# Substitutions in a minibinder against YfcL

The target was the YfcL protein from Chromatiaceae.

Target sequence: MITTAAPEHYIDAVADYFDGLIPEASDDQLFAAGYLRGHFDLAVGNLEVIAEPFDKTQLCNWVEKSLQHAITAGELDSHDQLHVKQLWQQVQAIAA

Starting minibinder: DEEEDKSISEEKESLLIELIELIINSGNPRYIPILKFILKTKNPDTAIILIKKFIKIIKKRIN

Co-folded model of the target and the binder:
């Protein structure tokens, strides 16, 4: 059984992905990247505070719920939602 | 540690304050998450580029 306190390799890979977007992203993509990363990093922080081991699946579920609540609250128009959704799909696909 | 990077650190700090003021003045919580992106950016030159880009983006969206 392979269990860690956090999915550290995945979290590091996601951070590298966001850093790599900076030189190439359009203004709309960069806004969406910043928005998504804020939700992602908050989810990591919240799960770490609980002080229980978590994996990629639990982390992604937390991010998805956080994004859905914010979208339901009307934080993003349809254009920004599309960019955030596209980035989120790519971030979830970062895995071994 | 480079004390000669004091001017770069001061530029980053000044720009970050400008960005925060823009976000507060917008009254729109949608811009708050981007502060996490900037805070997680370790390279100060990259952070300055990011902050400048976000200031431009937000100014266009406000006006």
């Amino acid at each position: 059984m392979i269990t860690t306190a956090a999915p550290e390799h995945y979290i590091d890979a996601v951070a590298d992905y966001f850093d790599g977007l900076i030189p190439e992203a359009s203004d709309d993509q960069l806004f969406a990247a910043g928005y998504l990363r804020g939700h992602f990093d908050l989810a990591v922080g919240n799960l770490e505070v609980i002080a229980e081991p978590f994996d990629k699946t639990q982390l992604c579920n937390w991010v998805e719920k956080s994004l859905q609540h914010a979208i339901t609250a009307g934080e993003l128009d349809s254009h920004d939602q599309l960019h955030v959704k596209q980035l989120w799909q790519q971030v979830q696909a970062i895995a071994a | 540690d480079e004390e000669e990077d004091k001017s770069i650190s001061e530029e980053k700090e000044s720009l970050l304050i400008e960005l925060i003021e823009l976000i507060i003045n917008s009254g729109n919580p949608r811009y708050i998450p981007i502060l996490k992106f900037i805070l997680k950016t370790k390279n100060p030159d990259t952070a300055i580029i990011l902050i400048k880009k976000f200031i431009k983006i937000i100014k266009k969206r406000i006006n």

All structures and binding outcomes described here were computed, not measured.

## Y31L/K53Q

The first candidate, Y31L/K53Q, was predicted to be strongly unfavorable for binding. In the starting design, Y31 on helix 2 lay against target F31, and K53 on helix 3 against target L30. The candidate could not be placed reliably on the target, so neither its new contacts nor the responsible substitution could be identified. The starting design remained the template.

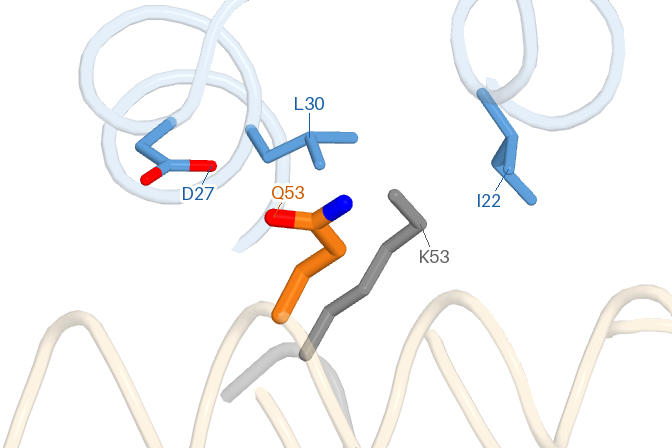
K53Q near target I22, D27 and L30, with the old side chain in gray, the new one in orange and target residues in blue. Each close-up shows one of several predicted models, with close polar atoms joined by dashes; the text goes by what most predictions agree on, which may be fewer bonds.

## K6E/F37W

The complex bearing K6E/F37W was predicted to be much tighter than the template's. Binder F37, on helix 2, had nestled among target F18, I22, A33, G34 and R37. Tryptophan kept those neighbors, reached target L30 and hydrogen-bonded to target D19, while binder K40 gained a salt bridge to target D41.

An indole offers more nonpolar surface than a phenyl ring, plus an NH donor, which probably suited this hydrophobic patch with an acidic edge. Position 6, on helix 1, had no lasting contact either way, though its effect was not tested separately. This candidate became the template.

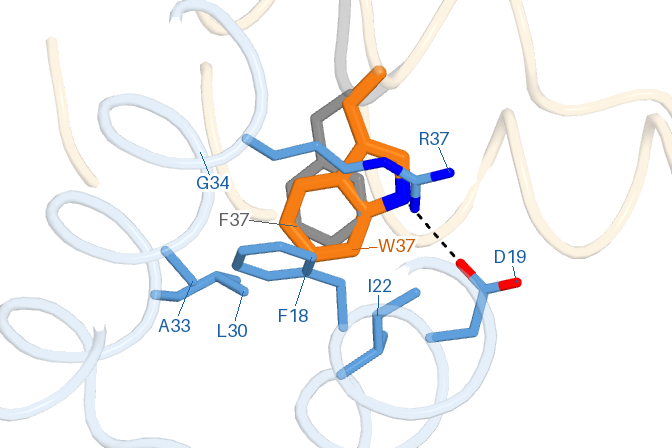
F37W among target F18, D19, I22, L30, A33, G34 and R37.

## R30K/K36F

Introduced into the template, R30K/K36F produced a predicted gain in binding. Binder R30 had touched target F31 and E75, hydrogen-bonding to the E75 backbone. Lysine gave up E75 but lay along target F31, Y35 and L76 and paired with target D80.

Binder position 36 moved from target D41 to G38 and L42, a nonpolar surface that could accommodate a ring. Binder K40 lost its salt bridge to D41. Either substitution could have supplied the gain, and both were carried forward.

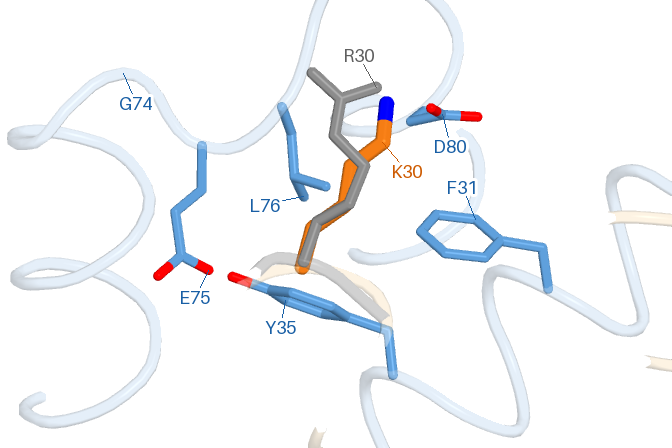
R30K beside target F31, Y35, G74, E75, L76 and D80.

## W37F/K40S

Following W37F/K40S, the modelled complex was far less stable. Returning binder position 37 to phenylalanine removed the hydrogen bond to target D19 and the contact with target L30. Binder S40 hydrogen-bonded to target D41, where lysine had simply rested. Elsewhere, binder I34 reached target F31 and binder K30 left target Y35. Losing the indole seemed the likelier cause, and the template was kept.

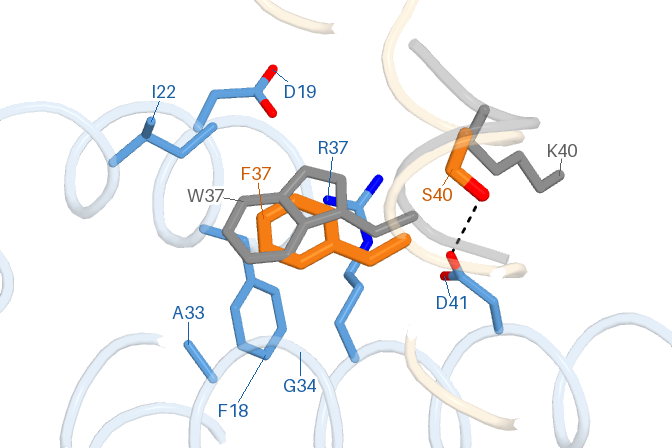
W37F/K40S with target F18, D19, I22, A33, G34, R37 and D41.

## P33D/L50I

The predicted effect of P33D/L50I on binding was unfavorable. Binder P33, on helix 2, had sat against target Y35, G38 and H39. Aspartate lost H39 and brought a negative charge close to target E75, a plausible source of repulsion. On helix 3, I50 touched target I22 just as leucine had. Binder F36 picked up target D41, while binder K30 lost target L76. Neither substitution was adopted.

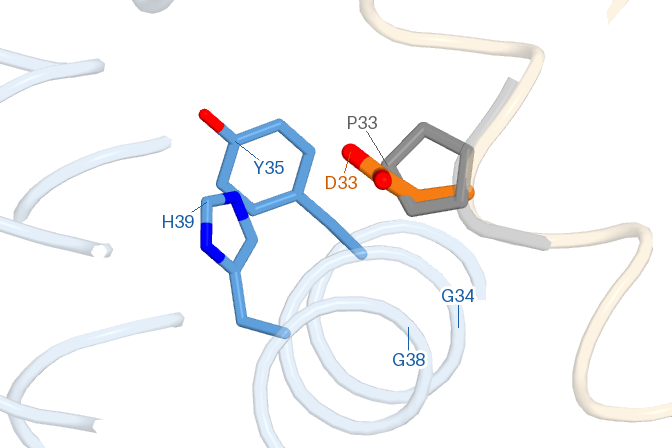
P33D next to target G34, Y35, G38 and H39.

## P29K/R61N

With P29K/R61N, the complex was expected to be looser than with the template. Binder R61, near the end of helix 3, had formed salt bridges with target D28 and D80 while lying against target F31. Asparagine, short and neutral, held none of these. Binder K29 made fuller contact with target E75, which proline had only grazed, but apparently could not compensate. The template stood.

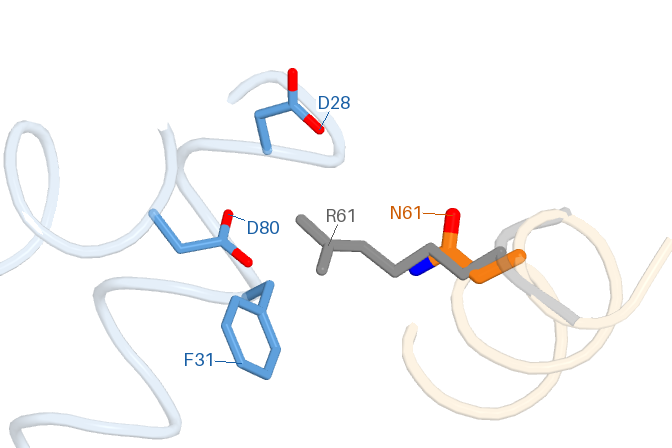
R61N with target D28, F31 and D80.

## F36W/R61K

Placed in the template, F36W/R61K caused a predicted loss of binding. Binder K61 preserved the contacts with target F31 and D80 but not the salt bridge to D28. Arginine's broad guanidinium can span separate carboxylates more readily than lysine's amine, so charge alone may not have sufficed. Binder W36 also lost target L42, keeping only G38, which left the blame uncertain. The candidate was set aside.

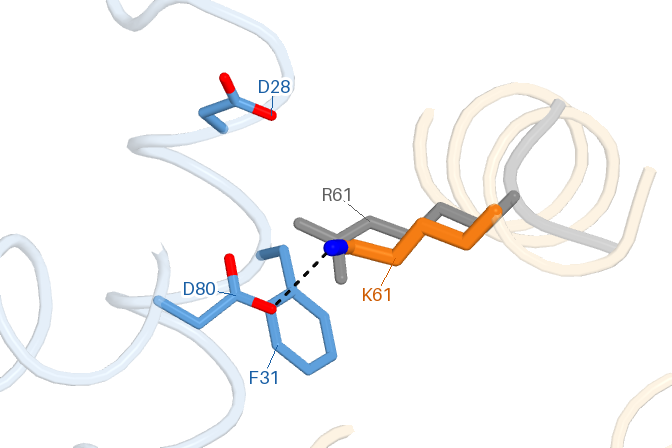
R61K alongside target D28, F31 and D80.

## S7R/I34L

After S7R/I34L, the computed complex was more stable. Binder I34, on helix 2, had rested on target G34, and leucine kept that contact while extending to target F31. Leucine branches farther from the backbone and generally favors helices more than isoleucine does, either of which could have helped. Position 7 stayed off the interface, although an indirect contribution could not be excluded. This became the new template.

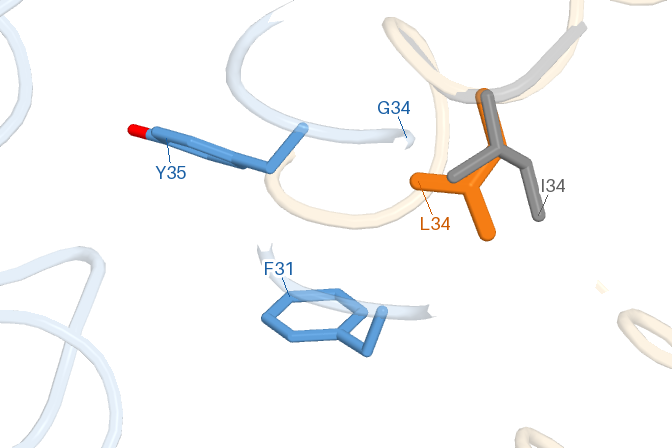
I34L against target F31, G34 and Y35.

## I57V/R61V

I57V/R61V was strongly unfavorable for predicted binding. On helix 3, I57 had touched target D27 and L30, whereas the shorter valine reached only D27. Binder V61 lost target D28, D80 and F31, and binder L50 also slipped off target L30. Binder K30 paired with D80 in this model, but helix 3 had shed both salt bridges and hydrophobic packing, which probably explained the large decline. The template was retained.

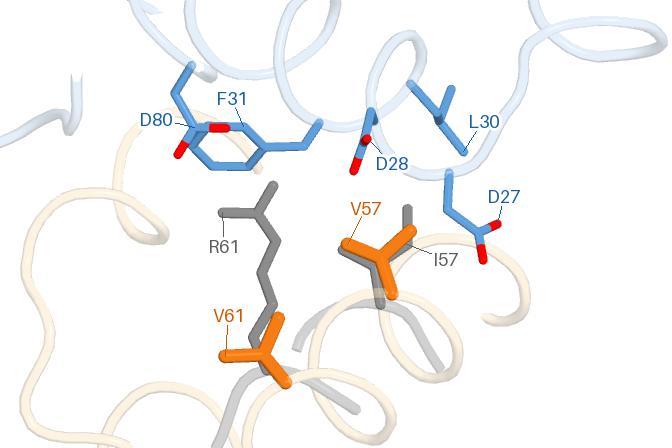
I57V/R61V with target D27, D28, L30, F31 and D80.

## K40S/I62T

The complex carrying K40S/I62T was predicted to be about as tight as the template's. Binder K40 had leaned on target D41, and serine instead hydrogen-bonded to target R37 and D41, apparently an even trade. Binder position 62 made no persistent contact as either residue. This tolerance of serine pointed to W37F as the main liability in W37F/K40S. The template did not change.

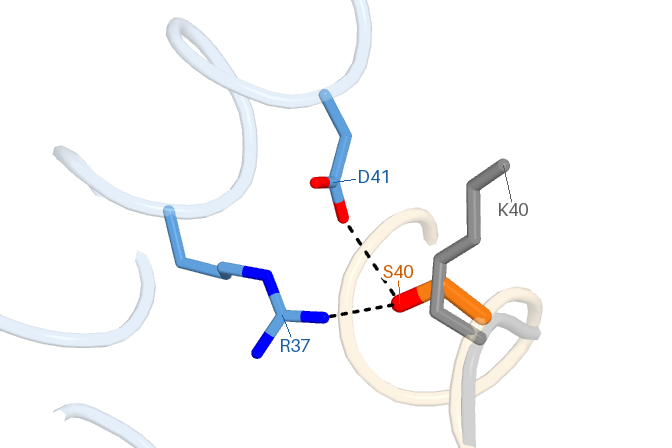
K40S beside target R37 and D41.

## E2K/K40S

Added to the template, E2K/K40S produced no net change in predicted binding. Binder S40 again replaced lysine's packing against target D41 with hydrogen bonds to target R37 and D41. The charge reversal at position 2, on helix 1, neither made nor broke a steady contact. A small hydroxyl again seemed as acceptable as lysine at this polar site, and neither substitution was kept.

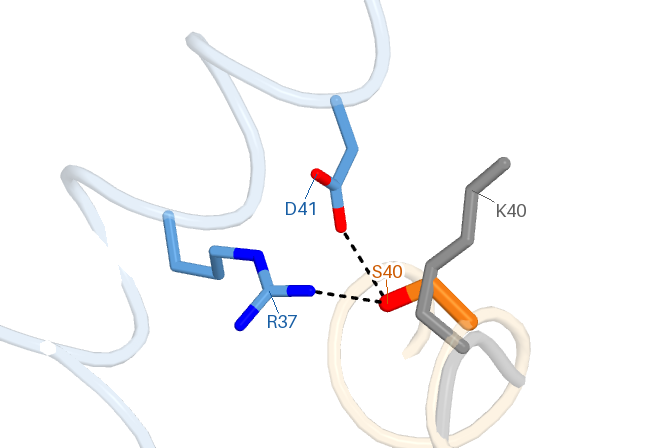
K40S, from the E2K/K40S candidate, near target R37 and D41.

## Y31F/I57L

Following Y31F/I57L, the modelled complex was about equally stable. Without its hydroxyl, the ring at binder position 31 still lay against target F31, suggesting that the hydroxyl mattered little. Binder L57 kept isoleucine's contacts with target D27 and L30 and added target F31, with no evident net benefit. The template stayed as it was.

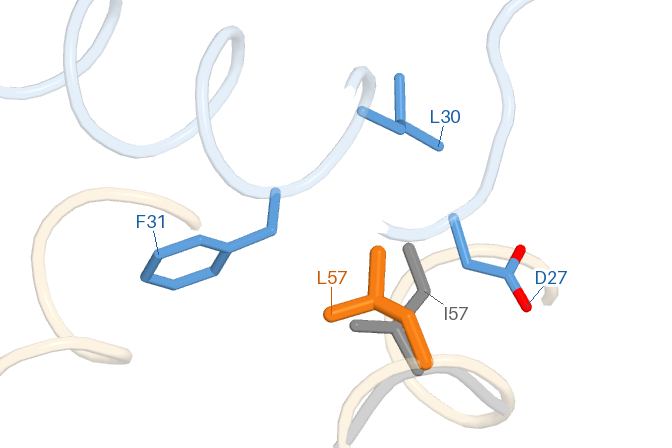
I57L with target D27, L30 and F31.

## K56D/K60E

The predicted effect of K56D/K60E was neutral. On helix 3, K56 had only brushed target D27, while K60 formed a salt bridge with it. Neither acidic replacement stayed in contact with the target. The lost bridge evidently cost little, perhaps because water competes well for exposed ion pairs. Both lysines stayed in the template.

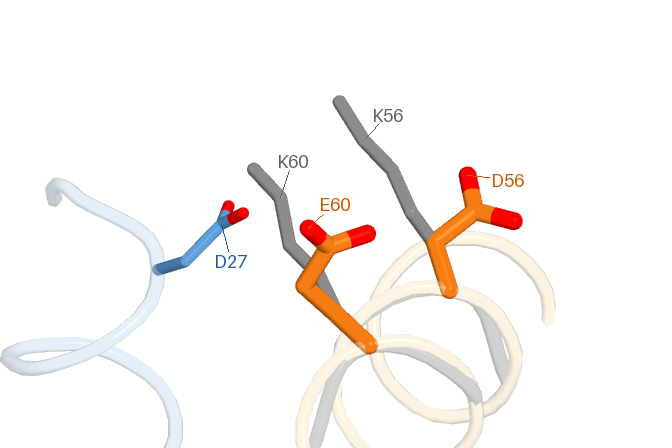
K56D/K60E near target D27.

## L34V/W37F

The complex with L34V/W37F was expected to be looser than with the template. Binder V34 still touched target F31 and G34, as leucine had, but binder F37 again gave up target L30 and the hydrogen bond to target D19. Binder P33 lost target G38, while binder K30 and K40 gained target E75 and R37, respectively. The result again favored tryptophan, though valine may have contributed, and the template was kept.

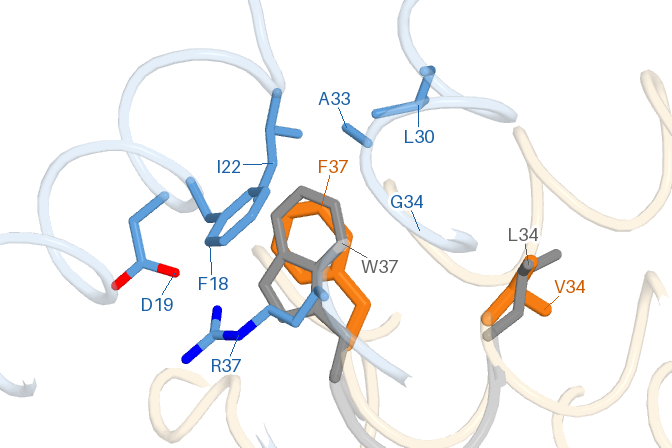
L34V/W37F among target F18, D19, I22, L30, A33, G34 and R37.

## F36N/R61T

Introducing F36N/R61T produced a loss in computed binding. Binder N36 left target L42 but stayed on G38, hydrogen-bonding to its backbone. Binder T61 lost target D28, D80 and F31. New contacts from binder P29 to target E75 and from binder K30 to target D80 did not make up the difference. Removing R61 was the common thread with several earlier declines, and the candidate was not carried forward.

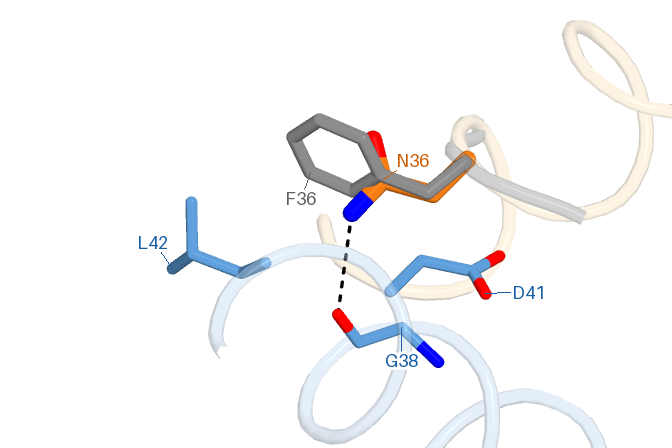
F36N beside target G38, D41 and L42.

## F36G/I48V

After F36G/I48V, the predicted stability of the complex was essentially unchanged. Glycine at binder position 36 abandoned target G38 and L42 and merely skimmed D41, while position 48, on helix 3, had no steady contact before or after. The ring therefore appeared dispensable. That suggested that position 61 drove the losses with F36W/R61K and F36N/R61T, and that the gain with R30K/K36F owed little to phenylalanine's packing. The template was retained.

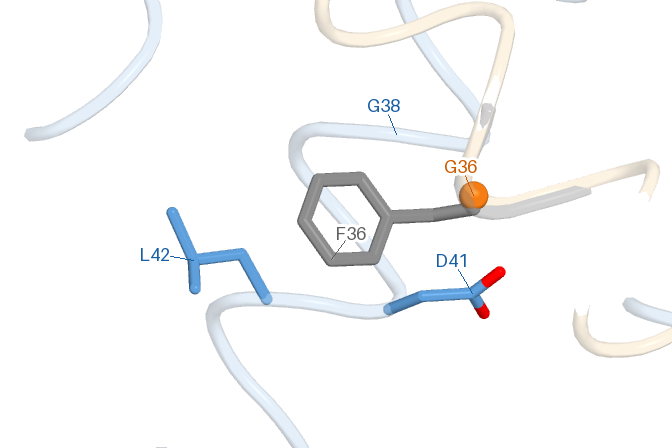
F36G with target G38, D41 and L42.

## The final design

The best design carried K6E/S7R/R30K/I34L/K36F/F37W. It was predicted to bind far better than the starting design, through a confidently modelled interface on helices 2 and 3.

Final sequence: DEEEDERISEEKESLLIELIELIINSGNPKYIPLLFWILKTKNPDTAIILIKKFIKIIKKRIN

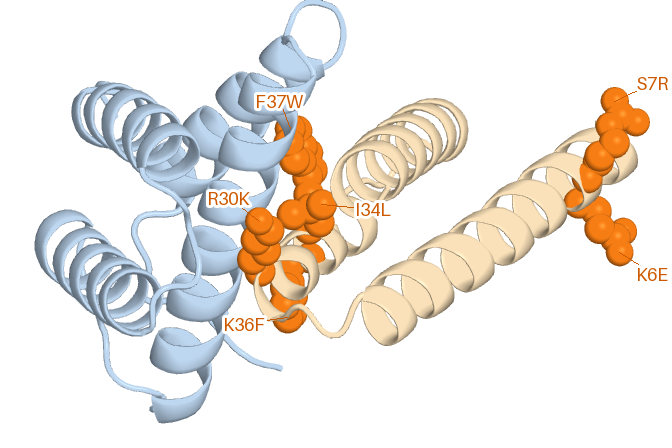
The final complex, with the target in pale blue, the binder in pale orange and side chains that differ from the start as orange spheres.

## What the target wanted from a binder

The predictions most clearly favored tryptophan at binder position 37, covering the hydrophobic patch around target F18, I22 and L30 and hydrogen-bonding to D19, and arginine at position 61, joining target D28 and D80 beside F31. Every candidate that replaced W37 or R61 fared worse, although each also carried a second substitution.

Around these anchors, the models favored K30 along target F31, Y35 and L76, an aromatic ring at binder position 31, and leucine at 34 against target F31 and G34. Binder L50, K53, F54 and I57 covered target L30, and leucine also appeared acceptable at 57. Binder positions 36, 40, 56 and 60 were permissive, even where they touched the target.

The predictions argued against shrinking W37, substituting even lysine for R61, or placing an acid at binder position 33 near target E75. Y31L/K53Q and I57V/R61V, both of which altered side chains facing target L30 and F31, were among the most damaging changes in the models.